The target is a DUF3788 family protein from Rhodospirillales, and the binder is a nanobody; both chains are numbered sequentially.

Target sequence: MALFSSADDKNESAAAPVDPAWVRSAKGHFNRLIYLEPDEIGLSGQGGVYVIWHKGVRPQWLYAGSTGDLGRTLVQALDNEDIYSYEPRGGLWCTWSFIRPEYRDGAVLYLRRLLKTVIPPHPGDEIDENKVQPVPVLPPG

Starting nanobody: DVQLVESGGGLVQPGGSLRLSCAASESGYVSGIMAWYRQGPGEQRELVAVILSSGGIVYADSVKGRFTISRDNAKNMVYLLMSNLRPEDTAVYYCNRIGRSPWGQGTQVTVSS

Predicted structure:
């Protein structure tokens, strides 16, 4: 019976992407990177996974990474010219999730593959794909 | 904590010029990303200009060709040179490192005949 085929495998259902509860503004929108005020929203010293993209006619996922300090990291990302150069193309947007440290590399690996982020990992932000198991998470949006 | 003090505002006629200054209390502070913002009466604060650590510069469309952001790391200062001023440029102007609080008091610019 198709209702009980291997496509409905319990292992695949158990591996279904988890909703990481991507942060949105009070109005339910994702945040503009350039207007982000990390100190005002309590991001300094908070770890997690983050995603940056640009909107416009041809939107692109730009970067996904993890950090022990989202506030410092998102300000540093804005100062990265490879990322900032996309601001004129429809604006830079961001979100984050307070994913626990043990799942961050797996989530970032999964997201980089799923979203096909166009900016390569910064030095020291590479993930060894032979050692890290992907952690399926729902993408922003 | 760092303090940012804006100055150089005033009353000016349309078509006039002003140079705003921003003094930072910590040495080396202005070598990072810095920005000018403005806020008109009852308006949201809006970005005017950004200068990156690399020296790259981006302007809001409303001020392109009229305003120039610059800095002097040795004096720990950021500047906004405003030319060909218009009534819609009337606002309180603030400098800030993007993502940092608290904001300074700002400096009032009023463009009126």
């Amino acid at each position: 019976m198709a209702l009980f085929s291997s496509a409905d495998d319990k292992n695949e259902s158990a591996a279904a992407p988890v909703d990481p509860a991507w942060v949105r503004s009070a109005k339910g929108h994702f945040n503009r990177l350039i207007y982000l005020e990390p100190d005002e929203i309590g991001l300094s010293g908070q770890g997690g996974v983050y995603v940056i993209w640009h909107k416009g006619v041809r939107p692109q996922w730009l970067y996904a990474g993890s950090t022990g300090d989202l506030g410092r990291t998102l300000v540093q990302a804005l100062d990265n010219e490879d990322i900032y150069s996309y601001e004129p193309r429809g604006g830079l947007w961001c979100t984050w999730s307070f994913i626990r440290p043990e799942y961050r590399d797996g989530a970032v690996l999964y997201l980089r593959r799923l979203l096909k982020t166009v900016i390569p990992p910064h030095p020291g932000d590479e993930i060894d794909e032979n050692k890290v198991q992907p952690v399926p998470v729902l993408p922003p949006g | 904590d760092v303090q940012l003090v804006e100055s150089g505002g005033g009353l000016v006629q349309p078509g006039g010029s002003l140079r705003l200054s921003c003094a930072a209390s910590e040495s080396g502070y202005v070598s990072g990303i810095m920005a000018w913002y403005r806020q008109g009466p009852g308006e949201q604060r809006e970005l005017v200009a950004v200068i990156l650590s690399s020296g790259g510069i981006v302007y809001a469309d409303s001020v392109k060709g009229r305003f120039t952001i610059s800095r002097d790391n040795a004096k720990n200062m950021v500047y906004l040179l405003m030319s060909n001023l218009r009534p819609e440029d009337t606002a309180v102007y603030y400098c800030n490192r993007i993502g940092r609080s608290p904001w300074g008091q700002g400096t009032q610019v009023t463009v009126s005949s």

The structures and the changes in binding described here were all computed, and none has been measured.

The starting nanobody served as the first baseline, and the first step made one replacement in it: S to R at position 101, in CDR3. The variant was expected to be a weaker binder, so the baseline stayed as it was. S101 had hydrogen-bonded to the target's E40. The model found no dependable placement for R101, so its contacts cannot explain the result. An arginine might have been expected to suit the acidic residues nearby, but that attraction did not show up here.

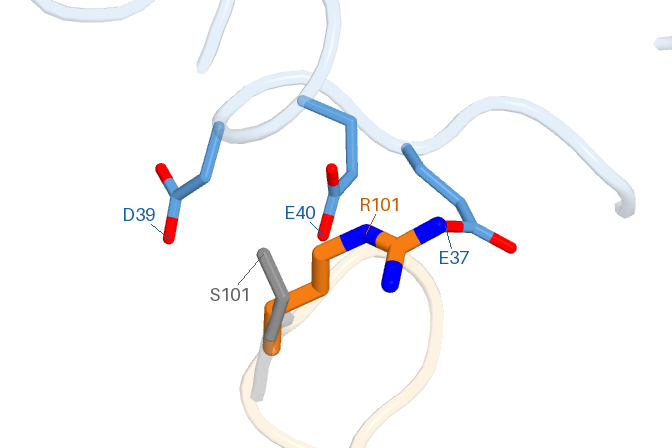
S to R at position 101, with the old side chain in gray, the new one in orange and target residues E37, D39 and E40 in blue, the variant laid onto the earlier design's pose. In every panel, a dashed line is a polar contact in that particular model; only those that persist from model to model count as bonds in the text.

The next step was I to D at position 98, also in CDR3. It was computed to be strongly unfavorable, and the baseline was kept. I98 had rested against the target's I34, one greasy side chain against another. No reliable pose came with D98, but a likely reason is that a charged aspartate is a poor substitute for isoleucine beside a hydrophobic residue.

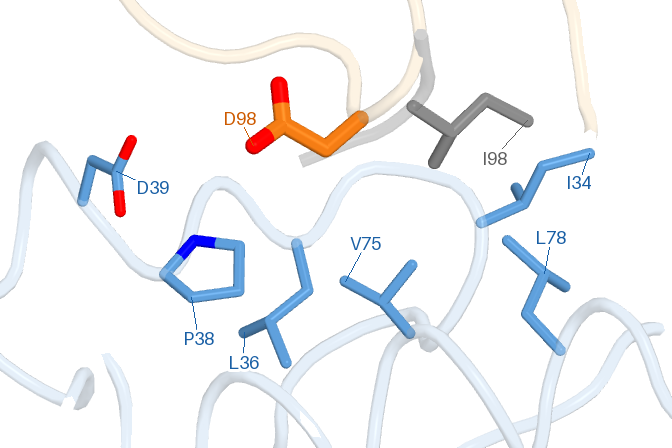
I to D at position 98, laid onto the earlier design's pose, near target residues I34, L36, P38, D39, V75 and L78.

Three replacements then came together: I to V at position 33 in CDR1, I to F at position 98, and R to P at position 100 in CDR3. By the model, this variant was far less likely to bind, and the baseline did not change. Before the step, I33 had packed against the target's L78 and D79, I98 against its I34, and R100 had made only slight contact with its D39. None of the three new side chains could be placed with confidence, so the step does not show which of them did the harm.

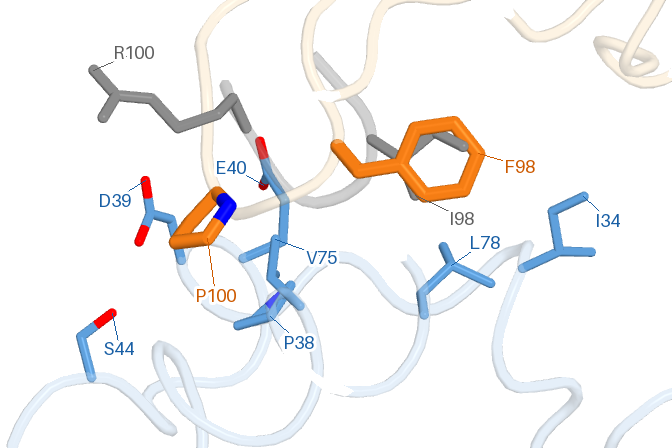
I to F at position 98 and R to P at position 100, laid onto the earlier design's pose, with target residues I34, P38, D39, E40, S44, V75 and L78.

Next came G to Y at position 56, in CDR2, together with R to F at position 100. The pair was expected to be a much stronger binder and became the new baseline. G56 had no lasting contact with the target, whereas Y56 lay against the target's E81. F100 gained no steady contact of its own. Elsewhere, the backbone of L47, a framework residue, formed a hydrogen bond to target Y35, and L52 now packed against E81. The large tyrosine plausibly helped by covering surface that glycine could not reach, but the two replacements were not separated.

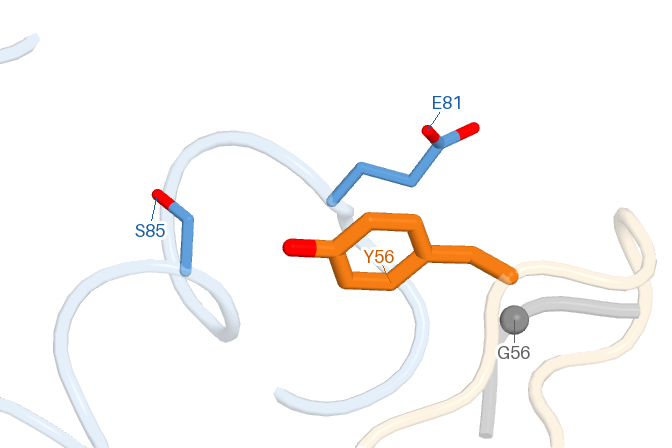
G to Y at position 56, with target residues E81 and S85.

At position 52 in CDR2, L was replaced by F. This was computed to be favorable, and the variant became the baseline. L52 had packed against the target's D79, E81 and Y84. The binder shifted in its predicted pose, and F52 now met I34, L78, Y84 and E87. Y56 came to rest on E87, S53 packed against Y84, and the backbone of I33 hydrogen-bonded to D79. In exchange, L47 lost its backbone hydrogen bond to Y35, S53 lost its own to D79, and V50 no longer packed against Y84. A probable reason for the gain is that the larger, aromatic side chain filled more of the space between these target residues.

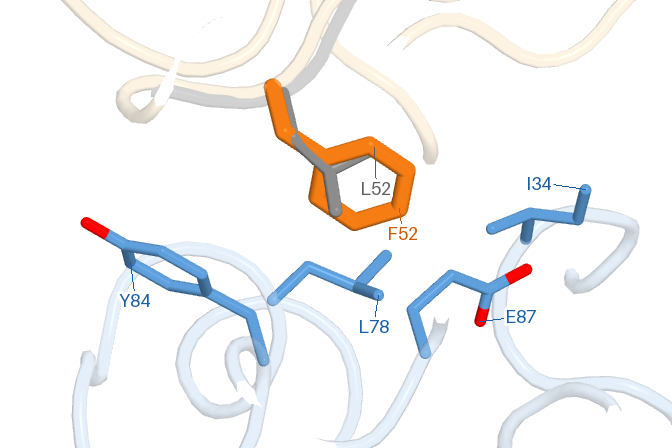
L to F at position 52, the old binder laid onto the new pose, with target residues I34, L78, Y84 and E87.

The following step combined G to I at position 32 in CDR1 with R to S at position 97 and S to T at position 101, both in CDR3. The variant was expected to be a far weaker binder, and the baseline stood. In that baseline, G32 only grazed the target's D79, R97 formed a salt bridge with the same residue, and S101 hydrogen-bonded to D39. Serine carries no charge, so the R97 salt bridge could not survive, which may be part of the reason. No trustworthy pose was available, however, and the three replacements cannot be told apart.

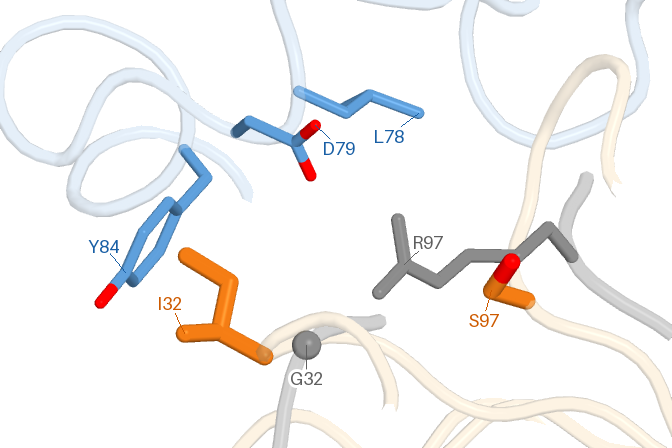
G to I at position 32 and R to S at position 97, with target residues L78, D79 and Y84.

S to G at position 54, in CDR2, was tried alone. It was computed to be neither favorable nor unfavorable, so the baseline kept its serine. S54 had made only light contact with the target's Y84, while the backbone of G54 formed a hydrogen bond to that residue. The new bond brought no predicted benefit, and the contacts do not show why.

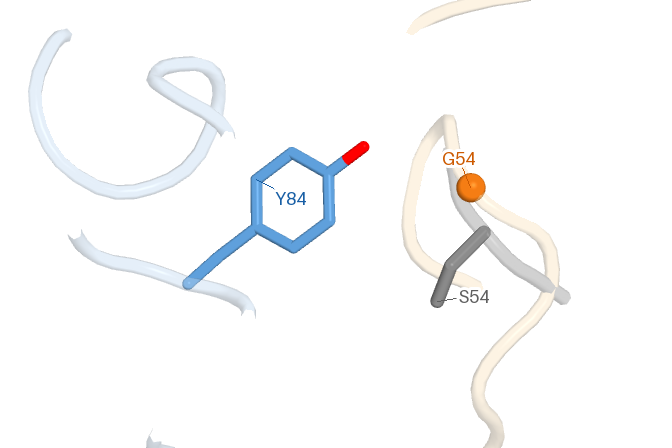
S to G at position 54, with target residue Y84.

The same S to G at position 54 returned alongside S to G at position 53 and S to R at position 101. By the model, the combination was more likely to bind, and it became the baseline. S53 had packed against the target's Y84, and G53 merely brushed it. G54 again made its backbone hydrogen bond to Y84. R101 replaced a hydrogen bond to D39 with packing against D39 and salt bridges to both D39 and E40. Opposite charges offer a plausible reason for the gain, although the same arginine had been unfavorable in the starting nanobody. The glycine at 54 had been neutral alone, but the shares of G53, R101 and their combination remain unknown.

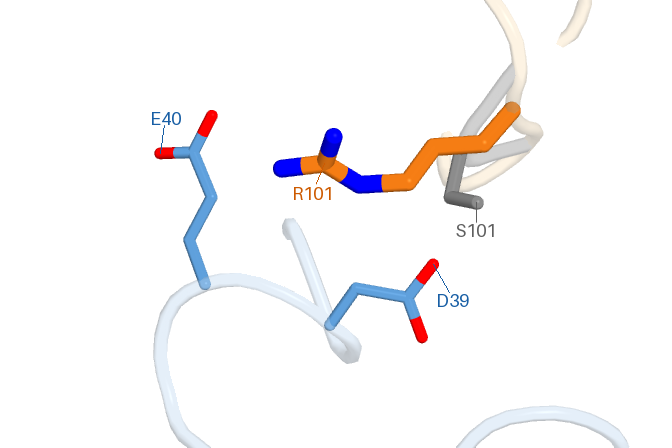
S to R at position 101, with target residues D39 and E40.

Next, G to R at position 32 was paired with G to N at position 53. The variant was expected to be a weaker binder, and the baseline was retained. Both new side chains did find contacts: R32 packed against the target's D79, and N53 packed against Y84 while its side chain hydrogen-bonded to the backbone of D79. But I33 no longer packed against D79, and G54 lost its backbone hydrogen bond to Y84. One reading is that the bulkier residues disturbed neighbors that were already well placed.

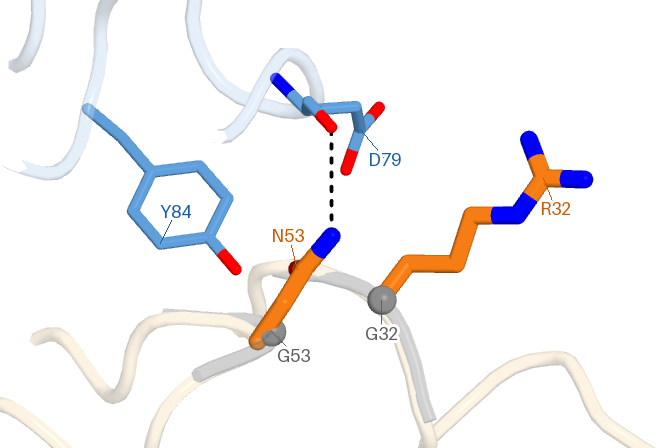
G to N at position 53 and G to R at position 32, with target residues D79 and Y84.

I to K at position 98 was computed to be unfavorable, and the baseline was unchanged. I98 had packed against the target's I34 and L78. K98 kept both contacts and added V75, a salt bridge with E37, and side-chain hydrogen bonds to the backbone of I34 and L36. The contact list therefore grew while predicted binding fell. A possible reason is the cost of placing a charged group in a largely hydrophobic setting, which would also fit the poor result for aspartate here.

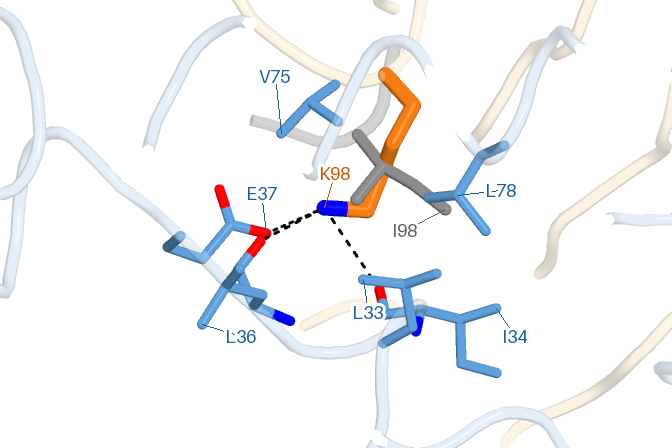
I to K at position 98, with target residues L33, I34, L36, E37, V75 and L78.

Position 56 was then changed from Y to N. By the model, this variant was far less likely to bind, so the baseline kept Y56. The tyrosine had packed against the target's E87 and P88, while N56 only skimmed Y84, E87 and P88. Asparagine is smaller and not aromatic, which probably left it unable to cover the same surface.

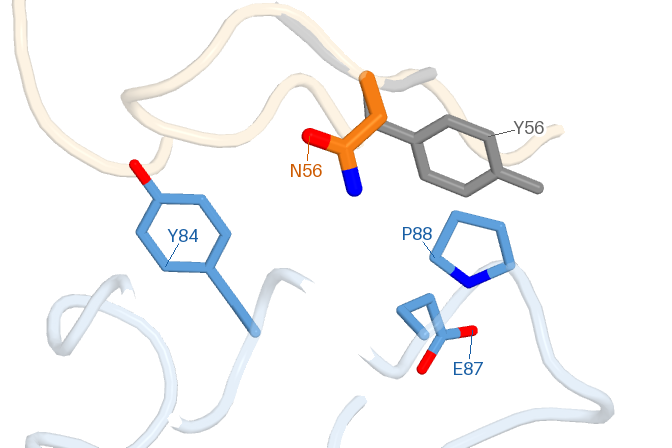
Y to N at position 56, with target residues Y84, E87 and P88.

Y to E at the same position was also expected to give a far weaker binder, and the baseline held. E56 lost the packing against the target's E87 and P88 and kept only a faint contact with Y84. F52 also stopped packing against L78. Besides lacking the aromatic ring, glutamate carries a negative charge into a region that already holds the target's E87, and repulsion may have added to the loss.

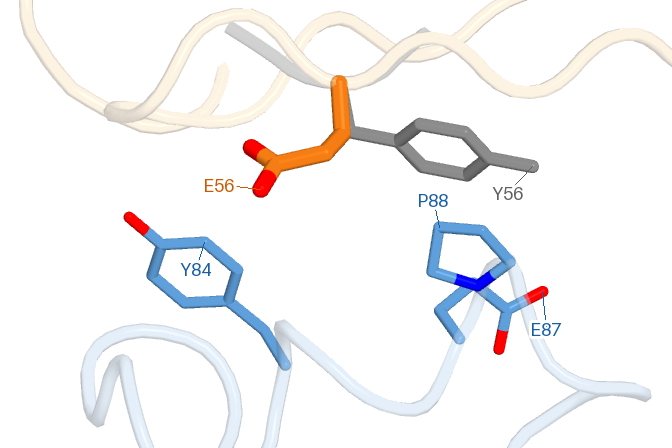
Y to E at position 56, with target residues Y84, E87 and P88.

Another step joined I to W at position 33, F to Y at position 52 and V to T at position 58, the last also in CDR2. It was computed to be strongly unfavorable, and the baseline stayed. I33 had packed against the target's L78 and D79, with a backbone hydrogen bond to D79; F52 had met I34, L78, Y84 and E87; V58 had lain against I34 and E87. None of the replacements had a pose firm enough to interpret, so the blame cannot be divided among them.

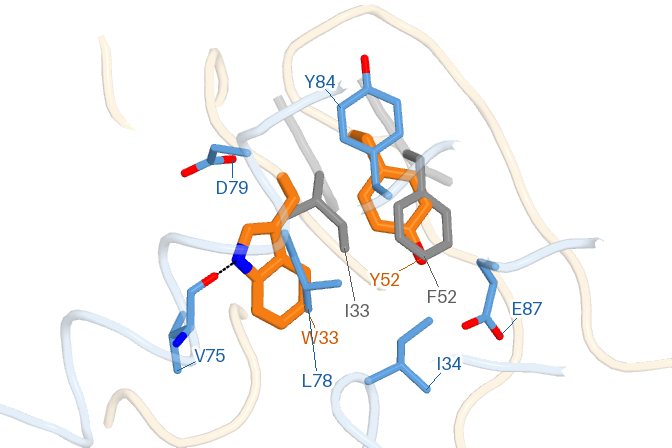
F to Y at position 52 and I to W at position 33, with target residues I34, V75, L78, D79, Y84 and E87.

G to D at position 53 was combined with F to L at position 100. The pair was expected to be a far weaker binder, leaving the baseline in place. Both original residues made only slight contact with the target, G53 with Y84 and F100 with V75, so lost contacts hardly account for so large a drop. One possibility is that D53 brought a negative charge close to the target's acidic surface, but the pose was too uncertain to test this.

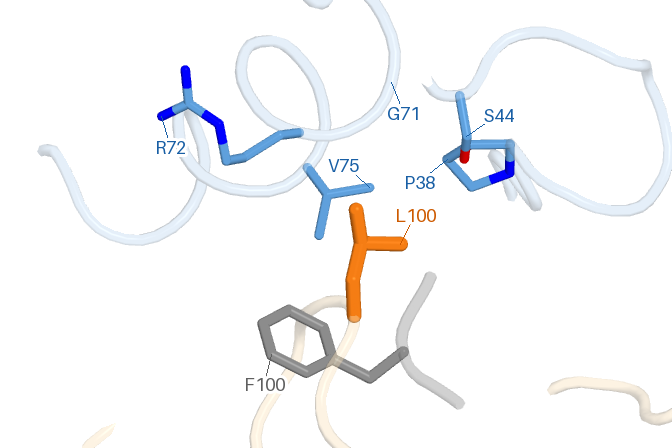
F to L at position 100, with target residues P38, S44, G71, R72 and V75.

I to V at position 33, G to L at position 53 and Y to Q at position 56 were made together. By the model, the variant was less likely to bind, and the baseline remained. V33 kept its packing against the target's L78 and its backbone hydrogen bond to D79, but not its packing against D79. L53 gained packing against Y84. Q56 held on to P88 and hydrogen-bonded through its side chain to the backbone of Y84, but gave up E87. The smaller valine and the loss of the aromatic ring are both plausible contributors, and the step does not separate them.

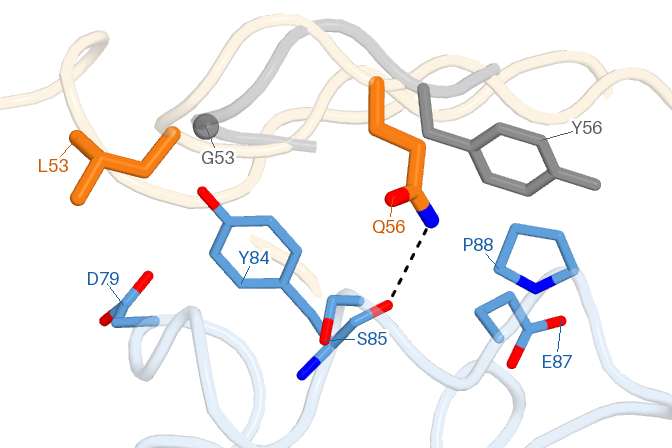
Y to Q at position 56 and G to L at position 53, with target residues D79, Y84, S85, E87 and P88.

F to L at position 52 was then paired with Y to T at position 56. The variant was computed to be strongly unfavorable, and the baseline was kept. F52 had packed against the target's I34, L78, Y84 and E87, and Y56 against E87 and P88. Two aromatic side chains were thus exchanged for smaller ones, a likely source of the loss, though neither new residue was placed reliably.

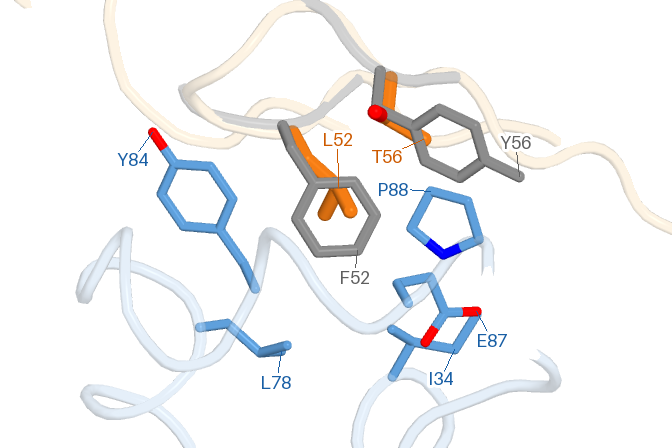
F to L at position 52 and Y to T at position 56, with target residues I34, L78, Y84, E87 and P88.

F to L at position 52 was also made by itself. It was expected to be a far weaker binder, and the baseline did not move. L52 packed only against the target's E87, losing I34, L78 and Y84, and the backbone hydrogen bond from I33 to D79 disappeared as well. Leucine is smaller and lacks the ring, which probably explains the lost coverage. This replacement alone was enough for a large predicted loss, so the part played by T56 in the pair stays open.

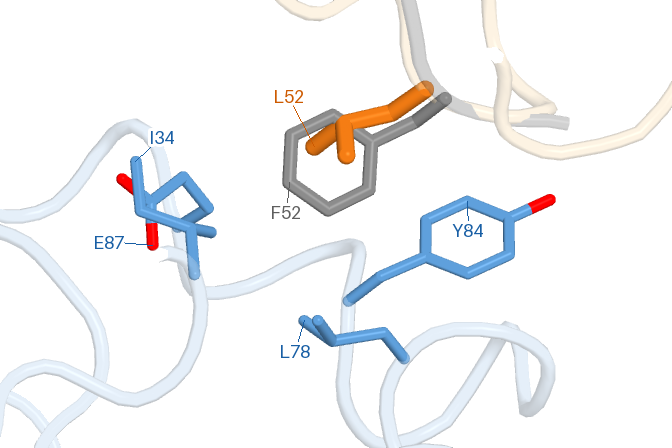
F to L at position 52, with target residues I34, L78, Y84 and E87.

The best design overall was the one carrying G53, G54 and R101 on top of F52, Y56 and F100. It was predicted to be a far stronger binder than the starting nanobody.

Final nanobody: DVQLVESGGGLVQPGGSLRLSCAASESGYVSGIMAWYRQGPGEQRELVAVIFGGGYIVYADSVKGRFTISRDNAKNMVYLLMSNLRPEDTAVYYCNRIGFRPWGQGTQVTVSS

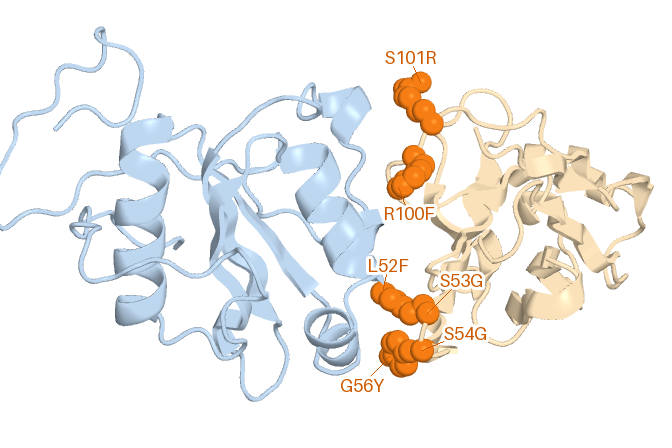
The whole final complex, with the target in pale blue, the binder in pale orange and the side chains that differ from the start shown as orange spheres.

For this target, the predictions favor a hydrophobic core ringed by a few well-placed polar contacts. The clearest evidence is at binder positions 52 and 56, which want large aromatic side chains. F52 covers the target's I34, L78, Y84 and E87, and leucine there was much worse on its own. Y56 covers E87 and P88, and both asparagine and glutamate alone were much worse. Position 98 wants an uncharged, hydrophobic residue such as isoleucine against I34 and L78, since aspartate and lysine each lowered predicted binding.

I33, L47 and V58 add further hydrophobic packing, but L47 was never varied, and the other two were changed only in combinations. Around this core, the target's acidic residues offer partners for arginine: R97 pairs with D79, and R101 with D39 and E40. The case for R101 depends on context, because it was unfavorable in the starting nanobody, and R97 was never tested alone. Glycines at 53 and 54 are compatible with the best design. Larger residues at 53 appeared only in weaker variants, always with other replacements. The contribution of F100 is unresolved.

The predictions advise against shrinking the aromatic residues at 52 and 56, or placing charge at 98. They also warn against judging a replacement by its new contacts alone: K98 gained several and was still predicted to bind less well.